The target is an enzyme of heme biosynthesis from Cytophagales, possibly a single domain of it.

Target sequence: METTNSRLTQLLSFYEEDPNDPFTLYALAMEYRPTDTGKARFFYEKLMAEHPEYVGTYYHAASLYLQLEEPELAQQAYQKGMQVSRQSGQLHAFSELQQAYNKMMGLDYEDD

Starting nanobody, numbered sequentially along the chain: EVQLVESGGGLVQAGGSLRLSCVASGITLKNNLNAWYRQPPGNERDWVATIFLKDTLYADSVKGRFTVSRDNAKNTLYLQMNSLEPEDTATYYCWDPDNDIWGQGTLVTVSS

Co-folded model of the target and the binder:
Amino acid sequence: METTNSRLTQLLSFYEEDPNDPFTLYALAMEYRPTDTGKARFFYEKLMAEHPEYVGTYYHAASLYLQLEEPELAQQAYQKGMQVSRQSGQLHAFSELQQAYNKMMGLDYEDD
Amino acid sequence: EVQLVESGGGLVQAGGSLRLSCVASGITLKNNLNAWYRQPPGNERDWVATIFLKDTLYADSVKGRFTVSRDNAKNTLYLQMNSLEPEDTATYYCWDPDNDIWGQGTLVTVSS
């Protein structure tokens, strides 16, 4: 049970050395996600503000917003992620974001 | 007892500046996530700014005009508000999510 605390300590050390590294910010968000959704949210929002091109953020940020009962923010995160992934030609990421967005909005129904 | 007490609100002319303070007792603000919110008359509370570790985040409507900071020796959170607009009129609250406590608020009225 000490492994999570040790990893968080290591990530915070990387953050102190380079607070704007998008991989570190992403890893901190993922590490905080299970125990402190407010801190996870902070790092996802930092990523979206400072590294909007980091496409991996948007799916997880939107998922967290839904967990926090913030569906309008989830919608905005999915929409931004779809915009960024389409403009950068990341069609797999675009498809995954669009599918999640459609499911949230009730625009798509899968029987299969 | 855990308390947050805001101060520094008042009446100010558009274009003016104010600095709000939030003094914490019973908890330590150092390196924690803390936020400023505001509630315009007749509306819901809106997020304004968050500070965590070495980073800050701001709502788009205040970015570039407001600055959040913390003085760990005084256990005090600050919100410096510049270039105030009538739309900034609200009761301003500080929030500590770890303890889920809010201050009583300080009223800022910005006249045209």

All structures and binding effects described here are computed, and none has been measured in a laboratory.

The first step is Leu53→Asp, in the binder's CDR2 loop, where the leucine rests against the target's Tyr15. The swap is computed to be strongly unfavorable, and the starting design remains the parent, the best design so far. No reliable binding pose emerges, probably because a short, charged side chain is a poor replacement for a hydrocarbon beside an aromatic ring.

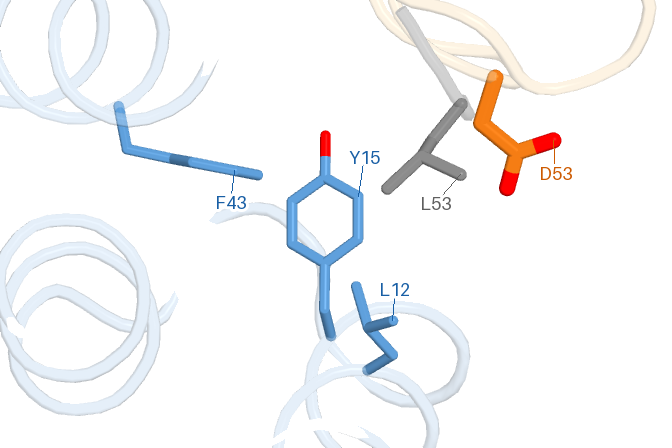
Leu53→Asp near target Leu12, Tyr15 and Phe43, with the old side chain in gray, the new one in orange and target residues in blue. Each close-up shows one of several predicted models, with close polar atoms joined by dashes; the text goes by what most predictions agree on, which may be fewer bonds.

Phe52→Met alters the neighboring CDR2 residue, whose ring lies among the target's Tyr32, Lys39, Phe42 and Phe43. The calculation strongly disfavors it. Methionine reaches the same four residues, so the difference may lie in the quality of fit: a flexible chain lacks the broad, rigid face that phenylalanine offers an aromatic cluster.

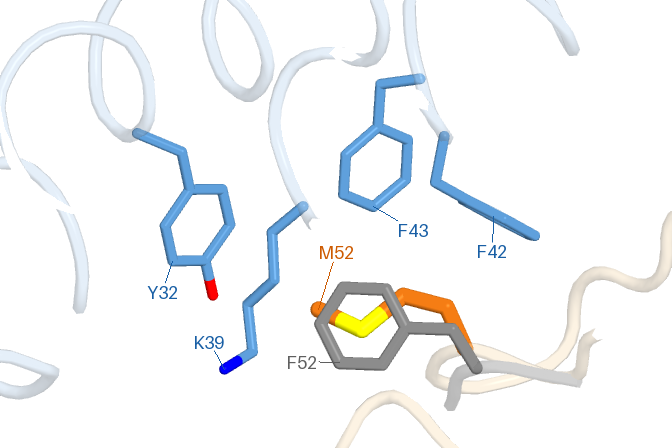
Phe52→Met among target Tyr32, Lys39, Phe42 and Phe43.

Lys54→Glu reverses a charge in CDR2. The lysine leans on target Tyr15 and hydrogen-bonds to it through its backbone, while making both a salt bridge and a hydrogen bond with Glu16. The swap is expected to reduce affinity. Glutamate keeps no stable contact, plausibly because Glu16 repels it.

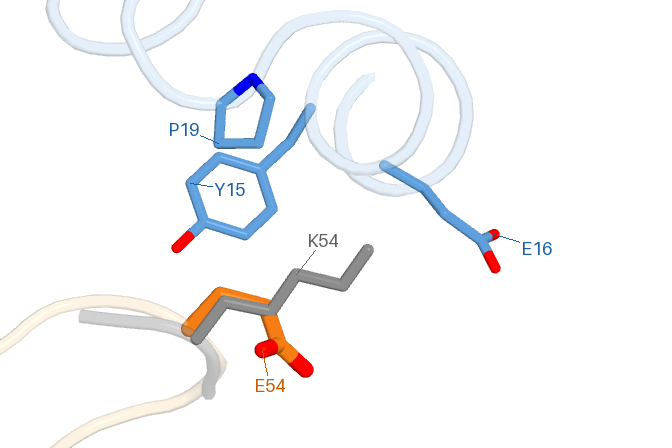
Lys54→Glu beside target Tyr15, Glu16 and Pro19.

In CDR1, Leu33→Ser shortens a side chain that lies against target Lys39 and Phe42. A large loss of affinity is predicted. The variant cannot be placed with confidence, which suggests that the nonpolar cover leucine gives the ring and the lysine's carbon chain matters.

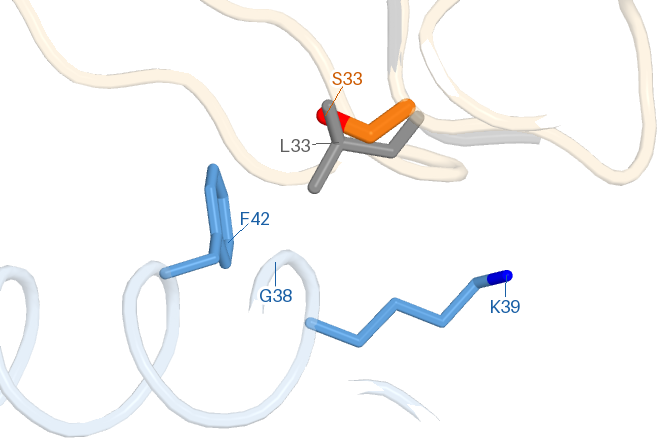
Leu33→Ser, overlaid on the parent's pose, with target Gly38, Lys39 and Phe42.

Leu57→Ile moves the branch point of a CDR2 side chain that touches Phe42, Glu45 and Lys46 on a target helix. The swap is computed to be about neutral, and the parent keeps leucine. Isoleucine gives up Glu45 but holds the other two, and its similar size and hydrophobicity apparently suffice.

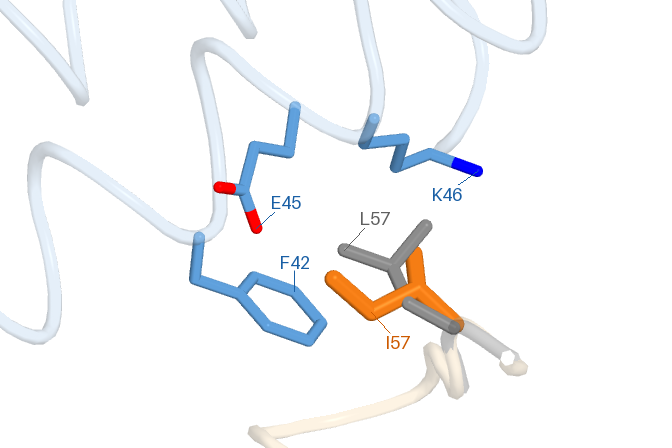
Leu57→Ile against target Phe42, Glu45 and Lys46.

Leu57→Tyr presents an aromatic ring to the same three target residues. This is strongly disfavored by the calculation. No dependable pose is found, and the long, rigid side chain may not fit the space that leucine fills.

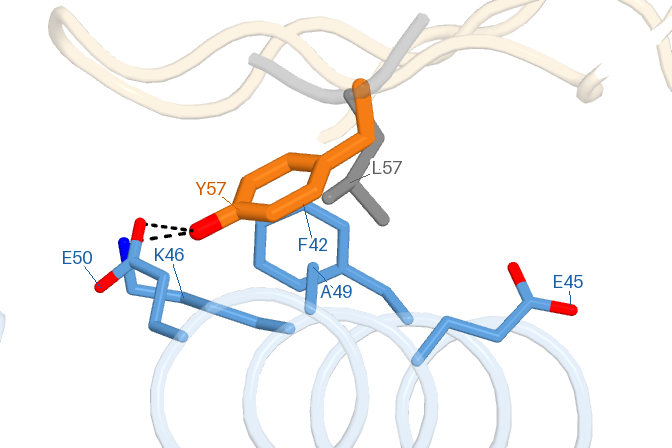
Leu57→Tyr near target Phe42, Glu45, Lys46, Ala49 and Glu50.

The next step, Thr56→Leu, changes a CDR2 residue that only grazes target Phe42. It is expected to reduce affinity sharply. Leucine makes no lasting contact, and so little was there to lose that the contacts do not explain the result. An effect on the loop's shape is one possibility.

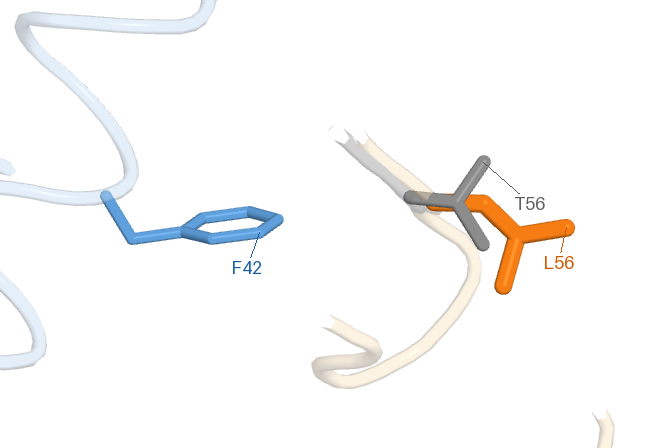
Thr56→Leu near target Phe42.

Leu57→Phe sets a ring without a hydroxyl in place of the leucine on target Phe42, Glu45 and Lys46. The computed effect is highly unfavorable. Again the pose is uncertain, which points to the ring, more than tyrosine's hydroxyl, as the difficulty.

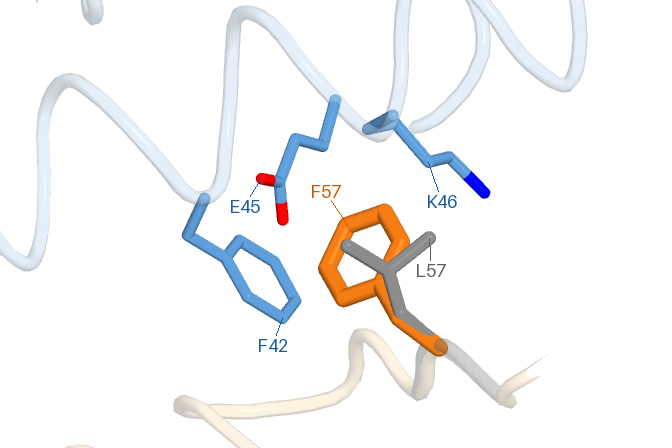
Leu57→Phe, overlaid on the parent's pose, with target Phe42, Glu45 and Lys46.

Leu57→Met offers that patch of the target an unbranched, nonpolar chain. The calculation disfavors it, though less than the rings. All three contacts survive, so the penalty may reflect a looser fit or the cost of ordering a flexible side chain.

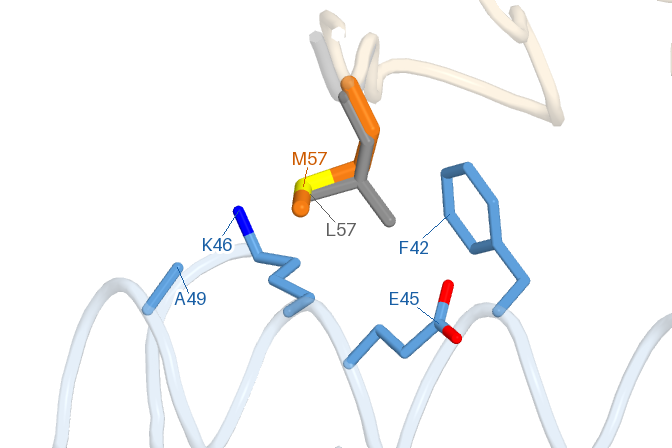
Leu57→Met beside target Phe42, Glu45, Lys46 and Ala49.

Asp55→Glu lengthens a CDR2 side chain by one carbon. The aspartate sits among target Tyr15, Phe42 and Lys46, with a hydrogen bond to the tyrosine and a salt bridge to the lysine. Predicted affinity falls steeply. Yet glutamate retains all these interactions, and the backbone of binder Thr56 gains a hydrogen bond to Lys46. The contacts do not account for the loss, though the longer chain may be cramped.

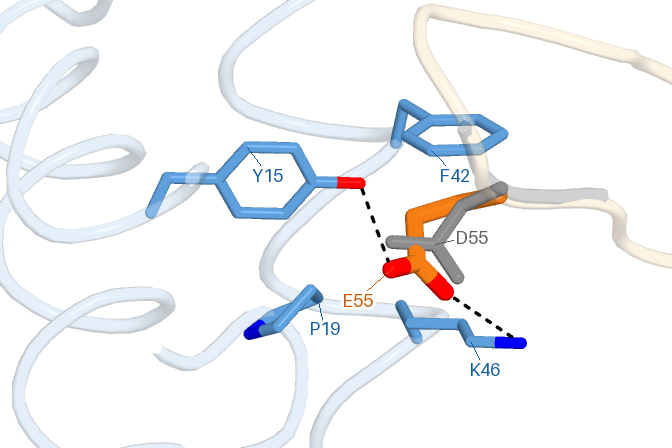
Asp55→Glu among target Tyr15, Pro19, Phe42 and Lys46.

Asp55→Ser puts a small, neutral residue in place of the acid that bonds to target Tyr15 and Lys46. The swap is computed to be favorable, and this variant becomes the parent. The salt bridge is gone, but serine hydrogen-bonds to Tyr15 through both side chain and backbone, and still touches Phe42 and Lys46. Binder Lys54 now reaches Pro19, and the Thr56 backbone bonds to Lys46. Since that last bond also appeared with glutamate, the likelier explanation is that a small hydroxyl group lets the loop settle better, without the cost of stripping water from a charge.

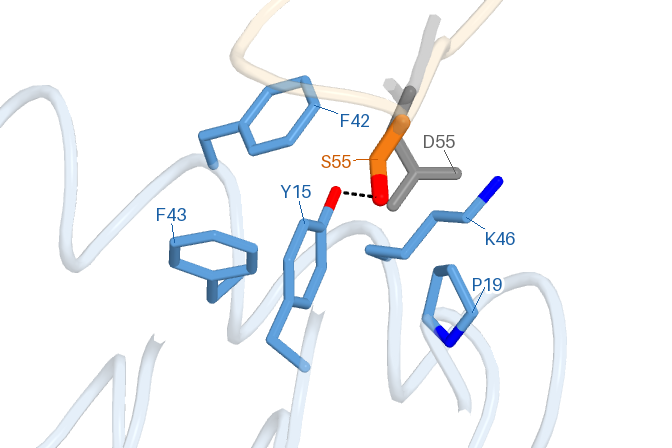
Asp55→Ser among target Tyr15, Pro19, Phe42, Phe43 and Lys46.

Thr56→Ser removes a methyl group from the binder residue whose backbone now bonds to target Lys46. Expected affinity is essentially unchanged, and threonine stays. The bond persists, as suits an interaction that does not use the side chain.

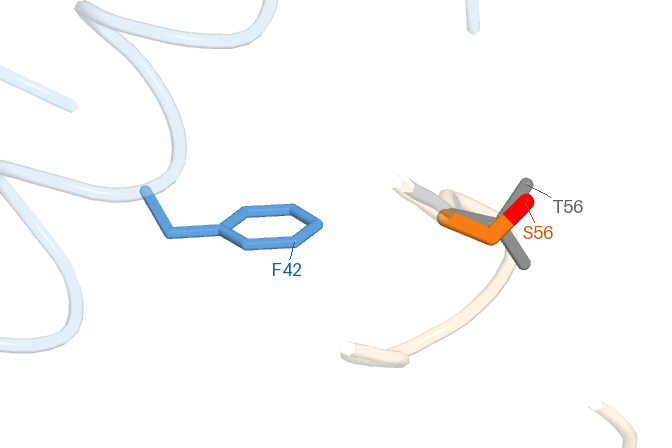
Thr56→Ser near target Phe42.

Ser55→Arg places a long, positive side chain where serine bonds to target Tyr15 and touches Phe42 and Lys46. The calculation judges it very unfavorable. The binder takes a different pose, with arginine against target Phe14 and salt-bridged to Glu17 and Asp21. Its bulk, and a charge like that of Lys46, probably exclude it from the original site, and the new bridges do not compensate.

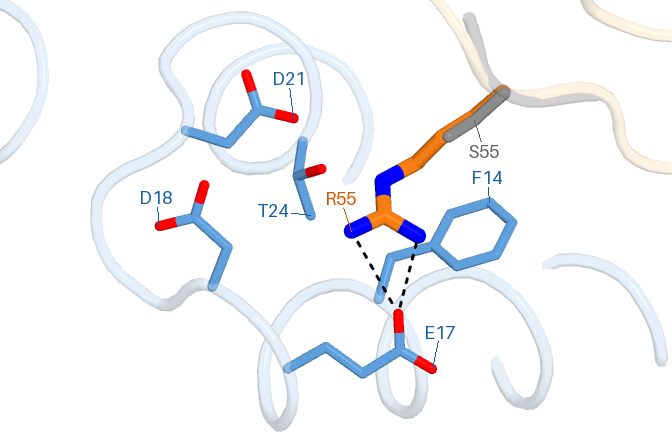
Ser55→Arg, with the parent overlaid on the variant's pose, near target Phe14, Glu17, Asp18, Asp21 and Thr24.

Phe52→Met is now made in the Ser55 parent, where the ring still meets target Tyr32, Lys39, Phe42 and Phe43. It is expected to reduce affinity greatly. This time no trustworthy pose results, reinforcing the inference that the cluster needs an aromatic partner.

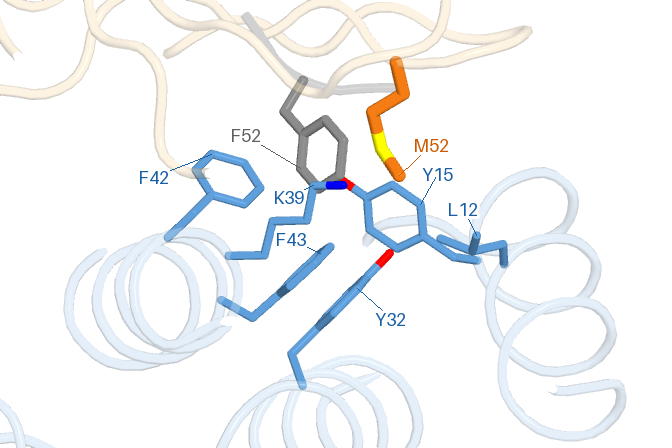
Phe52→Met with target Leu12, Tyr15, Tyr32, Lys39, Phe42 and Phe43.

Leu57→Tyr is also tried in this parent, whose leucine still touches target Phe42, Glu45 and Lys46. The swap is heavily disfavored by the calculation. The binder's placement is again unresolved, so serine at 55 does not seem to have made room for the ring.

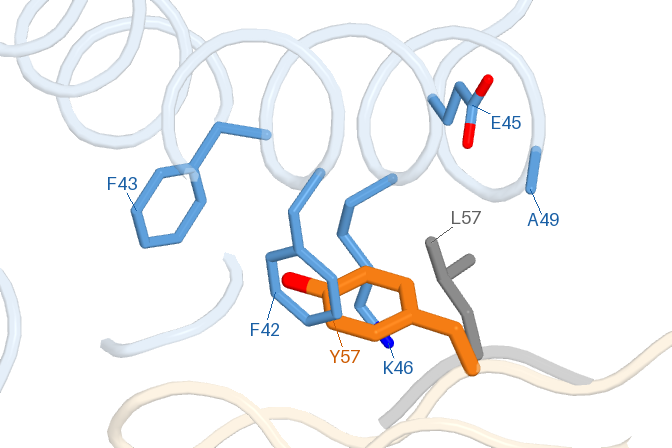
Leu57→Tyr, overlaid on the parent's pose, with target Phe42, Phe43, Glu45, Lys46 and Ala49.

Leu57→Asp substitutes an acid for the leucine lying on target Phe42, Glu45 and Lys46. It is computed to be markedly unfavorable. Aspartate forms a salt bridge with Lys46 and touches Pro19, but it leaves Phe42 and Glu45, and binder Thr56 loses its backbone bond. The ion pair appears to be a poor trade for nonpolar packing.

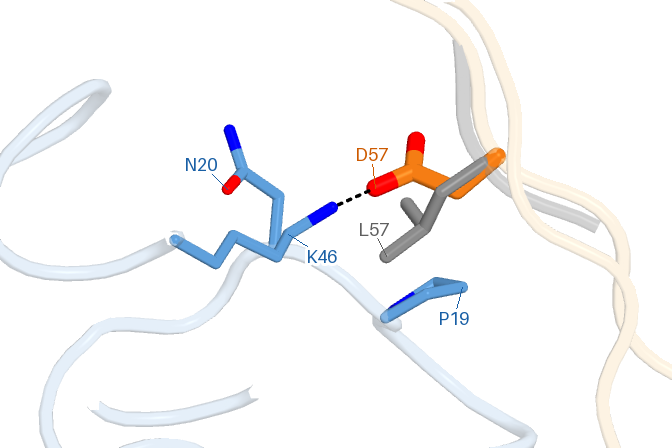
Leu57→Asp, with the parent overlaid on the variant's pose, near target Pro19, Asn20 and Lys46.

In CDR3, Pro97→Tyr replaces a residue that has no regular contact with the target. The swap is expected to enhance affinity and is carried into the parent. Tyrosine lies along target Asp36, Gly38 and Lys39, hydrogen-bonding to Asp36 and to the backbone of Gly38. Binder Asp98 is also no longer close to the like charge of Asp36. Added contact and eased repulsion may both contribute, with the glycine's lack of a side chain leaving space for the ring.

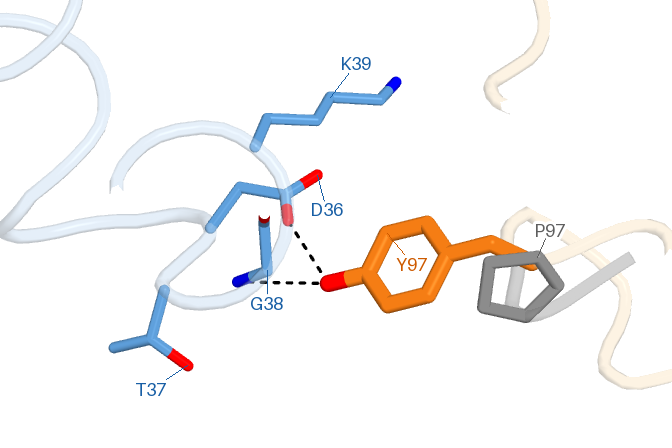
Pro97→Tyr beside target Asp36, Thr37, Gly38 and Lys39.

With Ser55 and Tyr97 in place, Leu57→Phe revisits the leucine on target Phe42, Glu45 and Lys46. The calculation strongly disfavors the swap. The ring touches Glu45 and Ala49 but loses Phe42 and Lys46, as though too large for leucine's place and pushed along the helix.

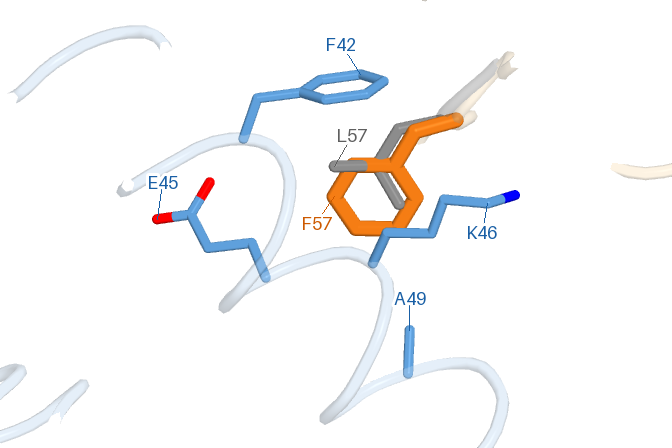
Leu57→Phe near target Phe42, Glu45, Lys46 and Ala49.

The best design overall carries Asp55→Ser and Pro97→Tyr. It is computed to be far more favorable than the starting nanobody, and its interface is predicted with confidence.

Final sequence: EVQLVESGGGLVQAGGSLRLSCVASGITLKNNLNAWYRQPPGNERDWVATIFLKSTLYADSVKGRFTVSRDNAKNTLYLQMNSLEPEDTATYYCWDYDNDIWGQGTLVTVSS

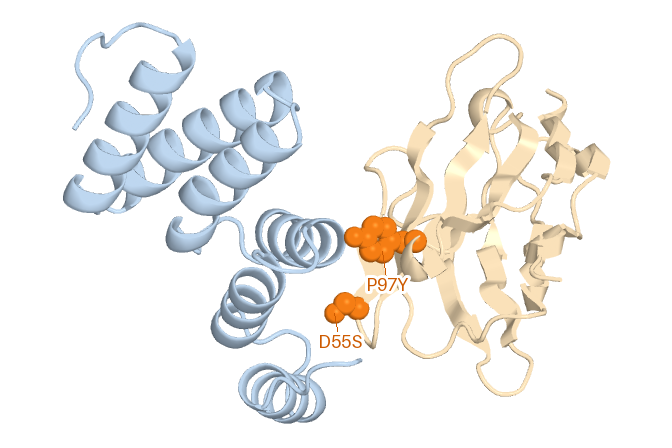
The whole final complex, with the target in pale blue, the binder in pale orange and the side chains that differ from the start as orange spheres.

For this target, the predictions favor a closely fitted, largely nonpolar core around its Phe42, which binder Leu33, Thr50, Phe52, Ser55 and Leu57 all touch. They favor an aromatic ring at binder position 52, leucine at 33 and 53, and a branched aliphatic residue, leucine or isoleucine, at 57. Position 55 does best with a small, neutral hydrogen-bonding side chain facing target Tyr15, and 56 with threonine or serine. Around this core, the favored design pairs binder Lys54 with target Glu16 and binder Asp98 with target Lys39, while a tyrosine at 97 extends the interface to target Asp36 and Gly38.

The predictions argue against acids at binder positions 53, 54 and 57, serine at 33, methionine at 52 or 57, long charged side chains at 55, leucine at 56 and aromatic rings at 57. In these calculations, neither a new salt bridge nor an unchanged set of neighbors ensures that a side chain suits its site.